We start with a 119-residue nanobody, modelled against 2-amino-4-hydroxy-6-hydroxymethyldihydropteridine pyrophosphokinase from Rhodobacterales.

Here is the target: MSAIIGLGANLPSKAGVPKQTLCHALTLLESAEIEIKTTSHLYETPCFPAGAGPDYVNAVAMLSTVLSAVDLLSRLHRVEAEMGRERVSRWGQRTLDVDLLAYGEVIHPDLATFQHWLNLPMKEQSKRVPERLILPHPRIQDRAFVLVPLAEIAPDWRHPVLGRTAKQMRDDLEEAEVAQVKALERC

And here is the starting binder: QLQLVESGGGLVQPGGSLRLSCEASGSIDGINTMAWYRQAPGKQRELVAWIASGDITNYADSVKGRFTISRDNAKNTVYLQMNSLRPEDTAIYYCAAVVNRPFDRPAHWGKGTPVTVSS

Predicted complex (target, then binder):
Amino acid sequence: MSAIIGLGANLPSKAGVPKQTLCHALTLLESAEIEIKTTSHLYETPCFPAGAGPDYVNAVAMLSTVLSAVDLLSRLHRVEAEMGRERVSRWGQRTLDVDLLAYGEVIHPDLATFQHWLNLPMKEQSKRVPERLILPHPRIQDRAFVLVPLAEIAPDWRHPVLGRTAKQMRDDLEEAEVAQVKALERC
Amino acid sequence: QLQLVESGGGLVQPGGSLRLSCEASGSIDGINTMAWYRQAPGKQRELVAWIASGDITNYADSVKGRFTISRDNAKNTVYLQMNSLRPEDTAIYYCAAVVNRPFDRPAHWGKGTPVTVSS
């Protein structure tokens, strides 16, 4: 099964600076059950609100896996946990985010639930988090730090609900927003 | 829900000191950074300082060397020690938290604590 994941970090981990954290996370994911097919460049992206913290490093990867979507998500969460520092504060600091963006053409749990999360008013989007897995990730179409790297490695990937390609969705974003997503090296 | 409560503001003479506190409660897991902003009358809200995991800090140029941001993880509290205060530091000071979520980095704001620096 084909899957797409997003990675992000803006704080040091036991693997080092955010670039090193993302690259190490990708090595931890490879296994008999998970093959990394393609990885984007690393990208530097702004923190929100502007200036409220260190800028992020983001990347997107395409995977091939025999794991179910739920088992893949559990594996992603284990990599996140492993990258945490033992002395990370009780503030729940995460040094790595790994998100499941898509799993084949799967719409989970169902189209109506997905559309509910897709269509949240902008004001509610920052206040509400799904309690269960939503596939595809309901914010893909709205995030330059996702779409820029995704369009780099899979410009023709088609959103199973929206019917638009990664390239088309990136091109719909404001040019100023896209310009803030700046390429770094690859891992 | 995450809640942020500021305290410690007040009236102080130029050259004086104040210590602001911001206590976080509720859903504090996933806080990436804590920041202090300020807004003077008729001006835009501006960053003062932020603090992140590992006590990584940053300051606006206008306060560097005079203000110190710190935290006490046991109390879920961030402090802003303000020394050598000037009339230009008069503002409402706001605490903000950036919470990491999958590809969505929402900010939460406190209600603010007023600081007046005047003779």

Numbering runs sequentially along each chain, without an antibody scheme. The binder's CDR1 leans on target W91, and its CDR2 lays W50 across the target loop from G51 to P54. In CDR3, F103 reaches target L101, F145 and V146. Every structure and outcome we discuss is computed, and none is measured. We compare each candidate with the parent sequence, the best design so far, and carry forward only improvements.

## Candidate 1: R101M+D104H

In CDR3, R101 rests against target V129, and D104 forms a salt bridge with target R143. R101M+D104H is predicted to leave the nanobody less able to bind. No reliable pose emerges, so we cannot say how, or which substitution is responsible.

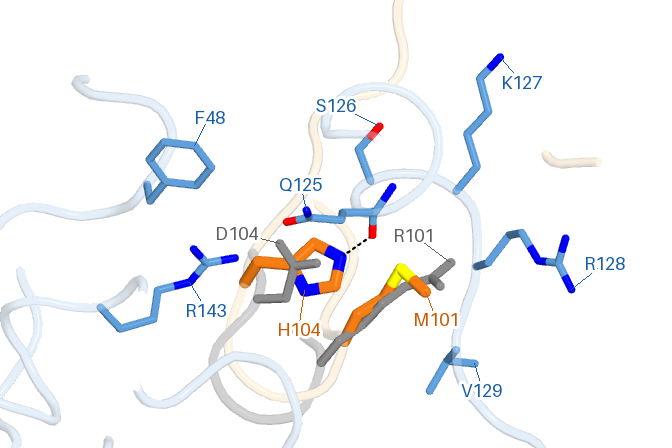
R101M+D104H near target V129 and R143, with old side chains gray, new ones orange and target residues blue. Each close-up shows one of several predicted models, with close polar atoms joined by dashes; some don't hold up in repeat predictions, and the text doesn't count them.

## Candidate 2: V98D+N100E

Also in CDR3, V98 grazes target F48, P49 and A52, while N100 hydrogen-bonds to target Y56 and D97. With V98D+N100E, predicted binding heads downward. The pose is uncertain, but acids may be poorly suited beside a nonpolar patch and an aspartate.

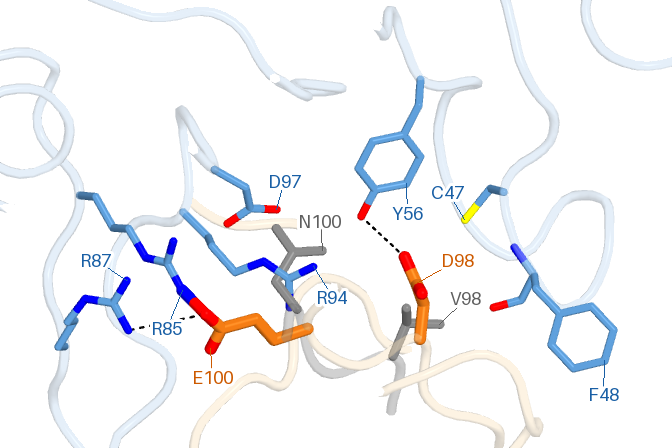
V98D+N100E near target F48, Y56 and D97.

## Candidate 3: D55G+V98I

D55 in CDR2 has no steady partner, and binder V98 only skims that nonpolar patch. If we introduce D55G+V98I, the computed verdict is impairment. Without a trustworthy pose, the cause stays open.

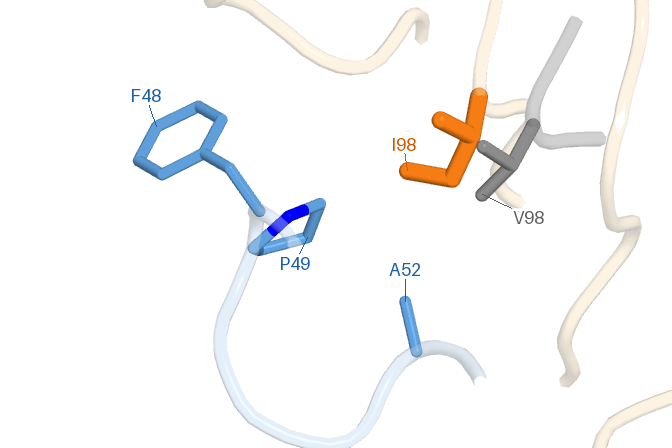
V98I beside target F48, P49 and A52.

## Candidate 4: G30Q+N100G

G30 in CDR1 brushes target W91 and G92, and binder N100 bonds to target Y56 and D97. As I read the prediction, G30Q+N100G is a non-event for binding. Those hydrogen bonds disappear, and Q30 only grazes target R94. A new bond from binder S53 to the backbone of target G92 may compensate.

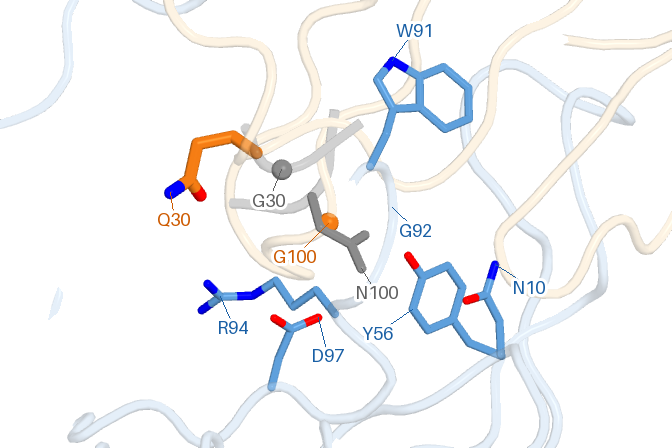
G30Q+N100G near target Y56, W91, R94 and D97.

## Candidate 5: R101E

R101E reverses the charge of the side chain lying against target V129. What follows? Predicted binding holds. The pose is unresolved, but a positive charge here appears dispensable.

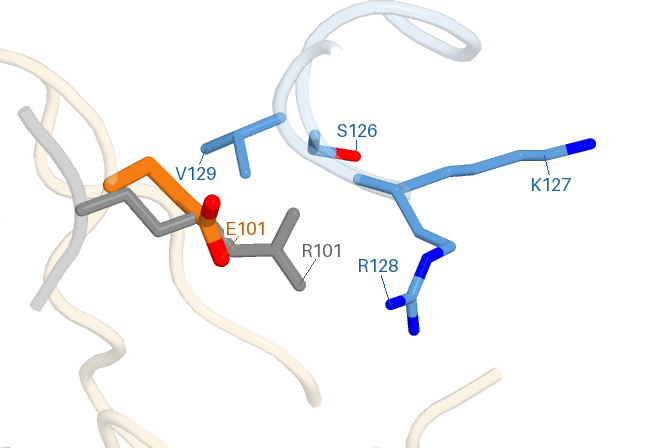
R101E near target K127, R128 and V129.

## Candidate 6: P106S

P106 in CDR3 sits against target S126. According to the prediction, P106S binds better than the parent sequence, so we keep it. Serine retains that contact. Binder F103 trades target F145 for R139, while binder N100 loses its bond to target D97 and binder D104 its salt bridge. Removing proline may let the loop resettle, though the contacts alone don't explain the gain.

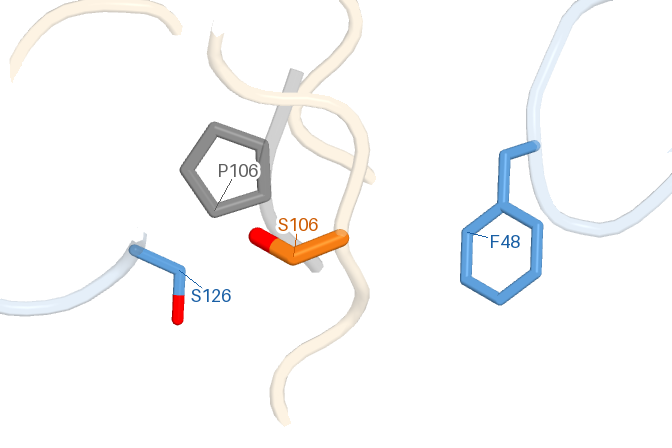
P106S beside target F48 and S126.

## Candidate 7: N32M+R101K

N32 in CDR1 hydrogen-bonds to target N10, and binder R101 now lies near the similarly charged target R94. N32M+R101K is expected to leave the nanobody just as able to bind. Lysine finds no steady partner. Methionine presses against target N10 and makes a backbone hydrogen bond with target Q93, perhaps an even exchange.

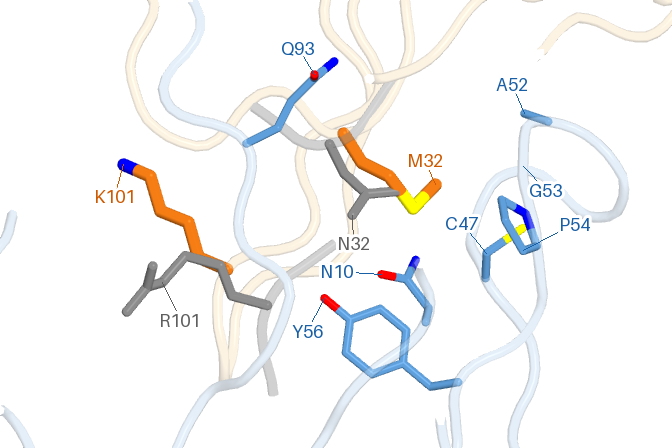
N32M+R101K with target N10, Y56 and Q93.

## Candidate 8: V98I

Now V98I comes alone, enlarging the valine that skims target F48, P49 and A52. Predicted binding moves in neither direction. Isoleucine fits more closely against target P49 and A52, but binder F103 loses its backbone bond with target R143, possibly cancelling the benefit.

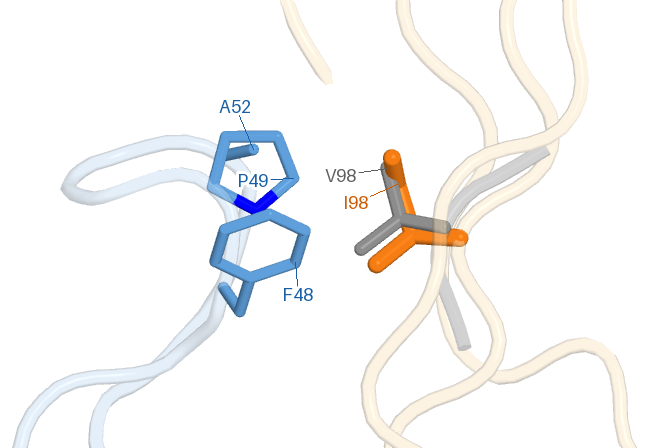
V98I beside target F48, P49 and A52.

## Candidate 9: S106Y

Binder S106 touches target S126. If we introduce S106Y, the computed verdict is no change. Tyrosine keeps the contact, and the salt bridge from binder D104 to target R143 returns. Since such different side chains both serve, being free of proline may matter more than size.

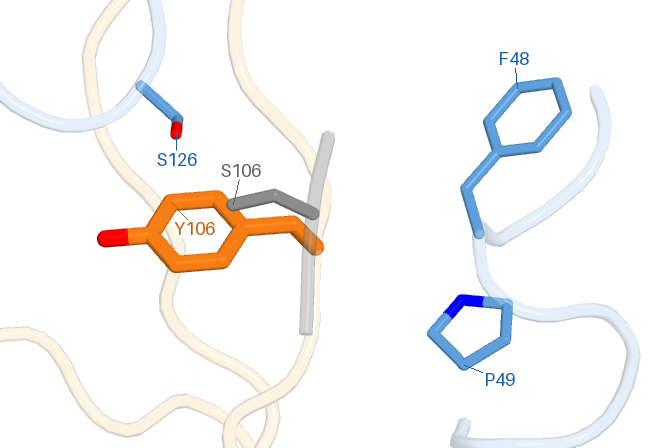
S106Y near target F48, P49 and S126.

## Candidate 10: V98I+P102L

Binder V98 still skims its patch, and P102 in CDR3 rests on target D97. I read V98I+P102L as a predicted gain for binding, and both substitutions stay. Isoleucine meets target P49 and A52. Leucine reaches target G6, D99 and F145, with a backbone bond to D97. Because V98I alone is neutral, leucine's longer hydrophobic reach probably makes the difference, possibly with help from isoleucine.

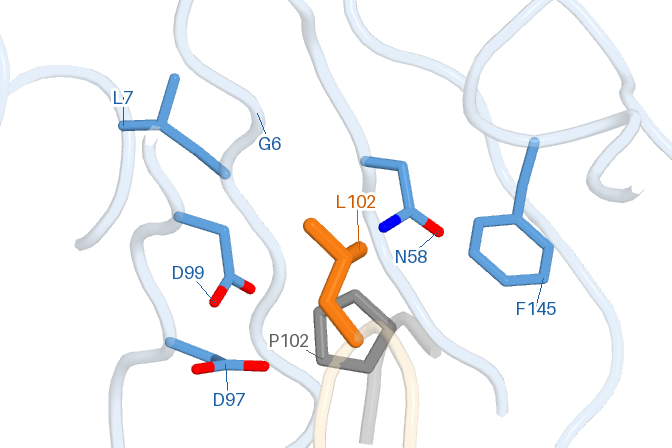
P102L among target G6, D97, D99 and F145.

## Candidate 11: D104E

Binder D104 now makes only glancing contact with target S126. What does lengthening it with D104E do? Modelled binding holds. Glutamate settles against that serine while binder L102 loses target F145, so the changes may offset each other.

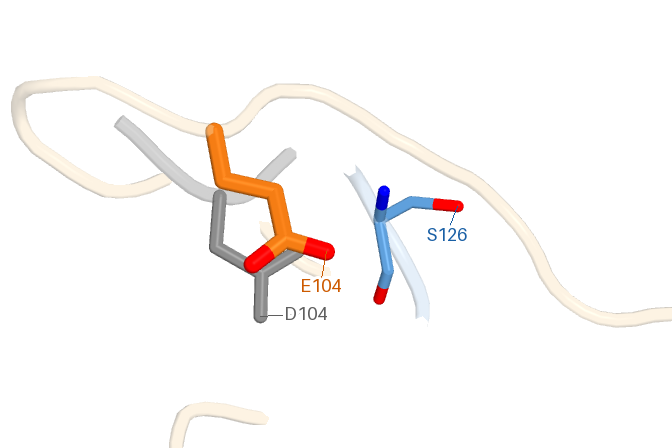
D104E beside target S126.

## Candidate 12: R105I

R105 in CDR3 hydrogen-bonds to the backbone of target P46 and lies against target F48 and F145. According to the prediction, R105I binds far worse than the parent sequence. We have no dependable pose, but a short, branched side chain probably cannot replace arginine's combination of reach, hydrogen bonding and positive charge beside aromatic rings.

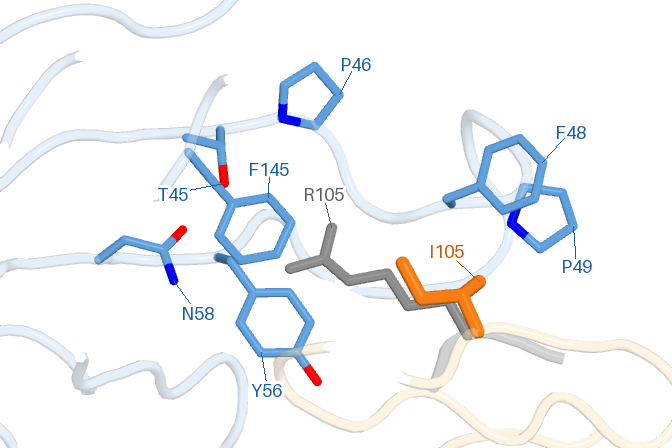
R105I near target P46, F48 and F145.

## Candidate 13: W50T+S53K

In CDR2, W50 bonds to the backbone of target G51 and covers target A52, G53 and P54, while binder S53 touches target Q93. W50T+S53K is predicted to leave the nanobody less able to bind. Threonine keeps only target A52. Lysine adds target E86, T95 and a bond to the G84 backbone. The missing ring may outweigh those additions, though this pair cannot separate the effects.

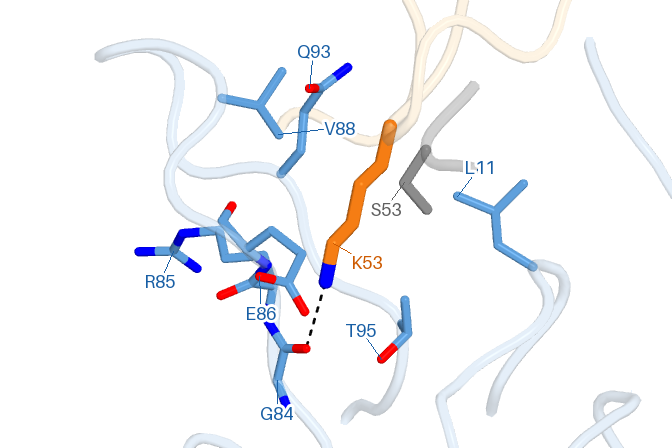
S53K near target G84, E86, Q93 and T95.

## Candidate 14: I56L

I56 in CDR2 leans on target P12. With I56L, predicted binding stays level. Leucine merely brushes target P12 and P54, suggesting that a snug fit here contributes little.

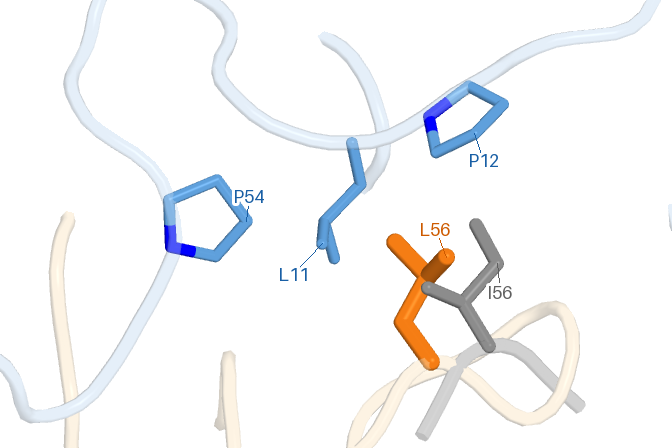
I56L near target L11, P12 and P54.

## Candidate 15: W50V

We return to binder W50, spread over target G51 through P54. If we introduce W50V alone, the computed verdict is impairment. Valine touches only target A52 and loses the hydrogen bond. This loop apparently prefers tryptophan's broad face and ring NH to a small hydrophobic group.

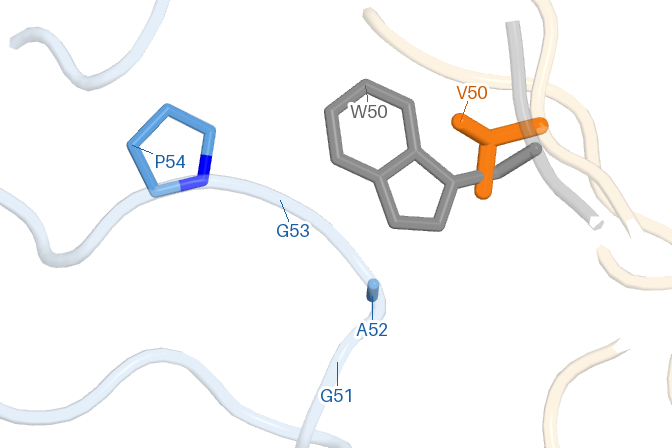
W50V beside target G51, A52, G53 and P54.

## Candidate 16: G54P+L102I

G54 in CDR2 has no stable contact, while binder L102 meets target G6, D97, D99 and F145. To my eye, the prediction makes G54P+L102I a draw. Proline finds no partner either. Isoleucine keeps the backbone bond to target D97 and touches target G6, L7, V98 and D99, plausibly filling the space about as well as leucine.

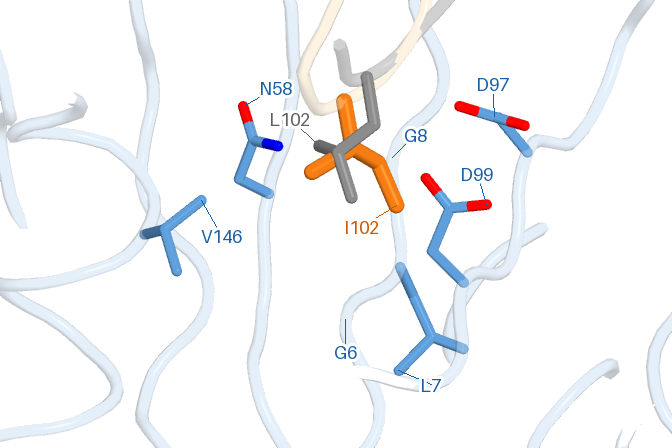
L102I among target G6, L7, D97 and D99.

## Candidate 17: L102W

L102W replaces that same leucine, beside target G6, D99 and F145, with a much larger ring. The consequence? Predicted binding holds. Tryptophan instead meets target P130, H137 and P138, hydrogen-bonding to H137. One patch seems to stand in for the other.

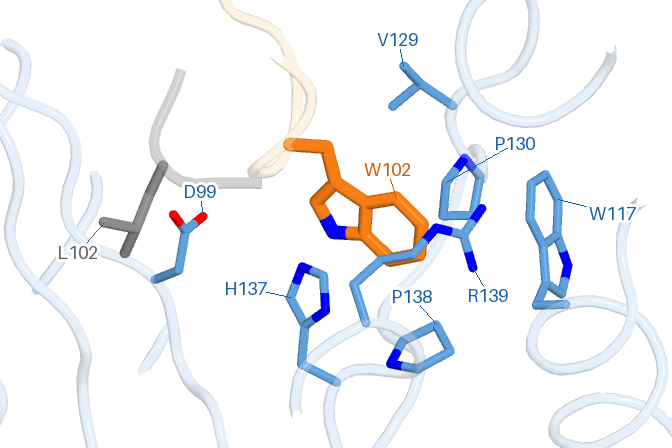
L102W near target P130, H137 and P138, with the old binder laid onto the new pose.

## Candidate 18: F103W

F103 in CDR3 contacts target D99, L101, H137, R139, R143 and V146. According to the prediction, F103W binds far better than the parent sequence, and we keep it. Tryptophan nestles among target W117, L120, V129, P130 and H137 through R139, and hydrogen-bonds to the backbones of target Q125 and R128. Binder L102 also shifts, leaving target G6 and gaining H137. The likely advantage is a larger ring that fills a mostly nonpolar pocket while offering a hydrogen-bond donor that phenylalanine lacks.

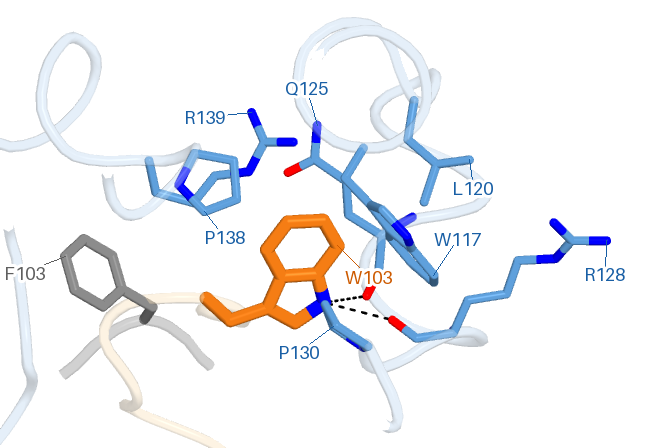
F103W among target W117, L120, Q125, R128 and P130.

## What the predictions favor

The best design carries V98I+P102L+F103W+P106S. It is predicted to bind far better than the start, with moderate confidence in the modelled interface.

Here is its sequence: QLQLVESGGGLVQPGGSLRLSCEASGSIDGINTMAWYRQAPGKQRELVAWIASGDITNYADSVKGRFTISRDNAKNTVYLQMNSLRPEDTAIYYCAAIVNRLWDRSAHWGKGTPVTVSS

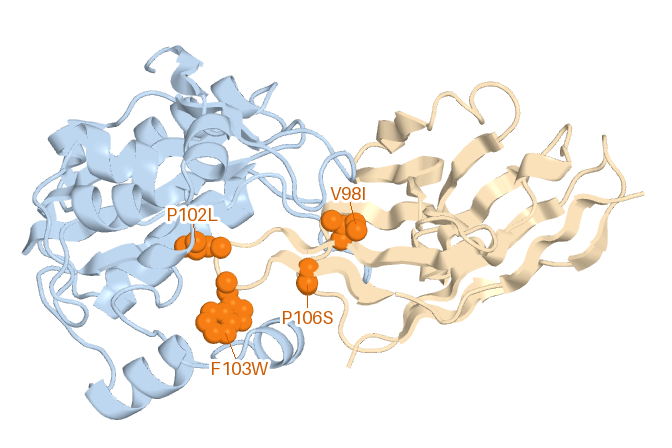
The final complex, with the target pale blue, the binder pale orange and side chains that differ from the start as orange spheres.

So what does this target want from a binder? In CDR3, the predictions favor tryptophan at 103 beside a sizeable hydrophobic residue at 102, where leucine, isoleucine and tryptophan all serve. They favor arginine at 105, against target F48 and F145, and serine or tyrosine over proline at 106. In CDR2, they favor keeping W50 across the target's glycine-rich loop.

Binder positions 56 and 101 look more forgiving, and isoleucine at 98 fits without helping on its own. The clearest things to avoid are a small side chain at 50 and isoleucine at 105. The predictions also disfavor V98D+N100E, R101M+D104H and D55G+V98I, although those warnings apply only to the pairs.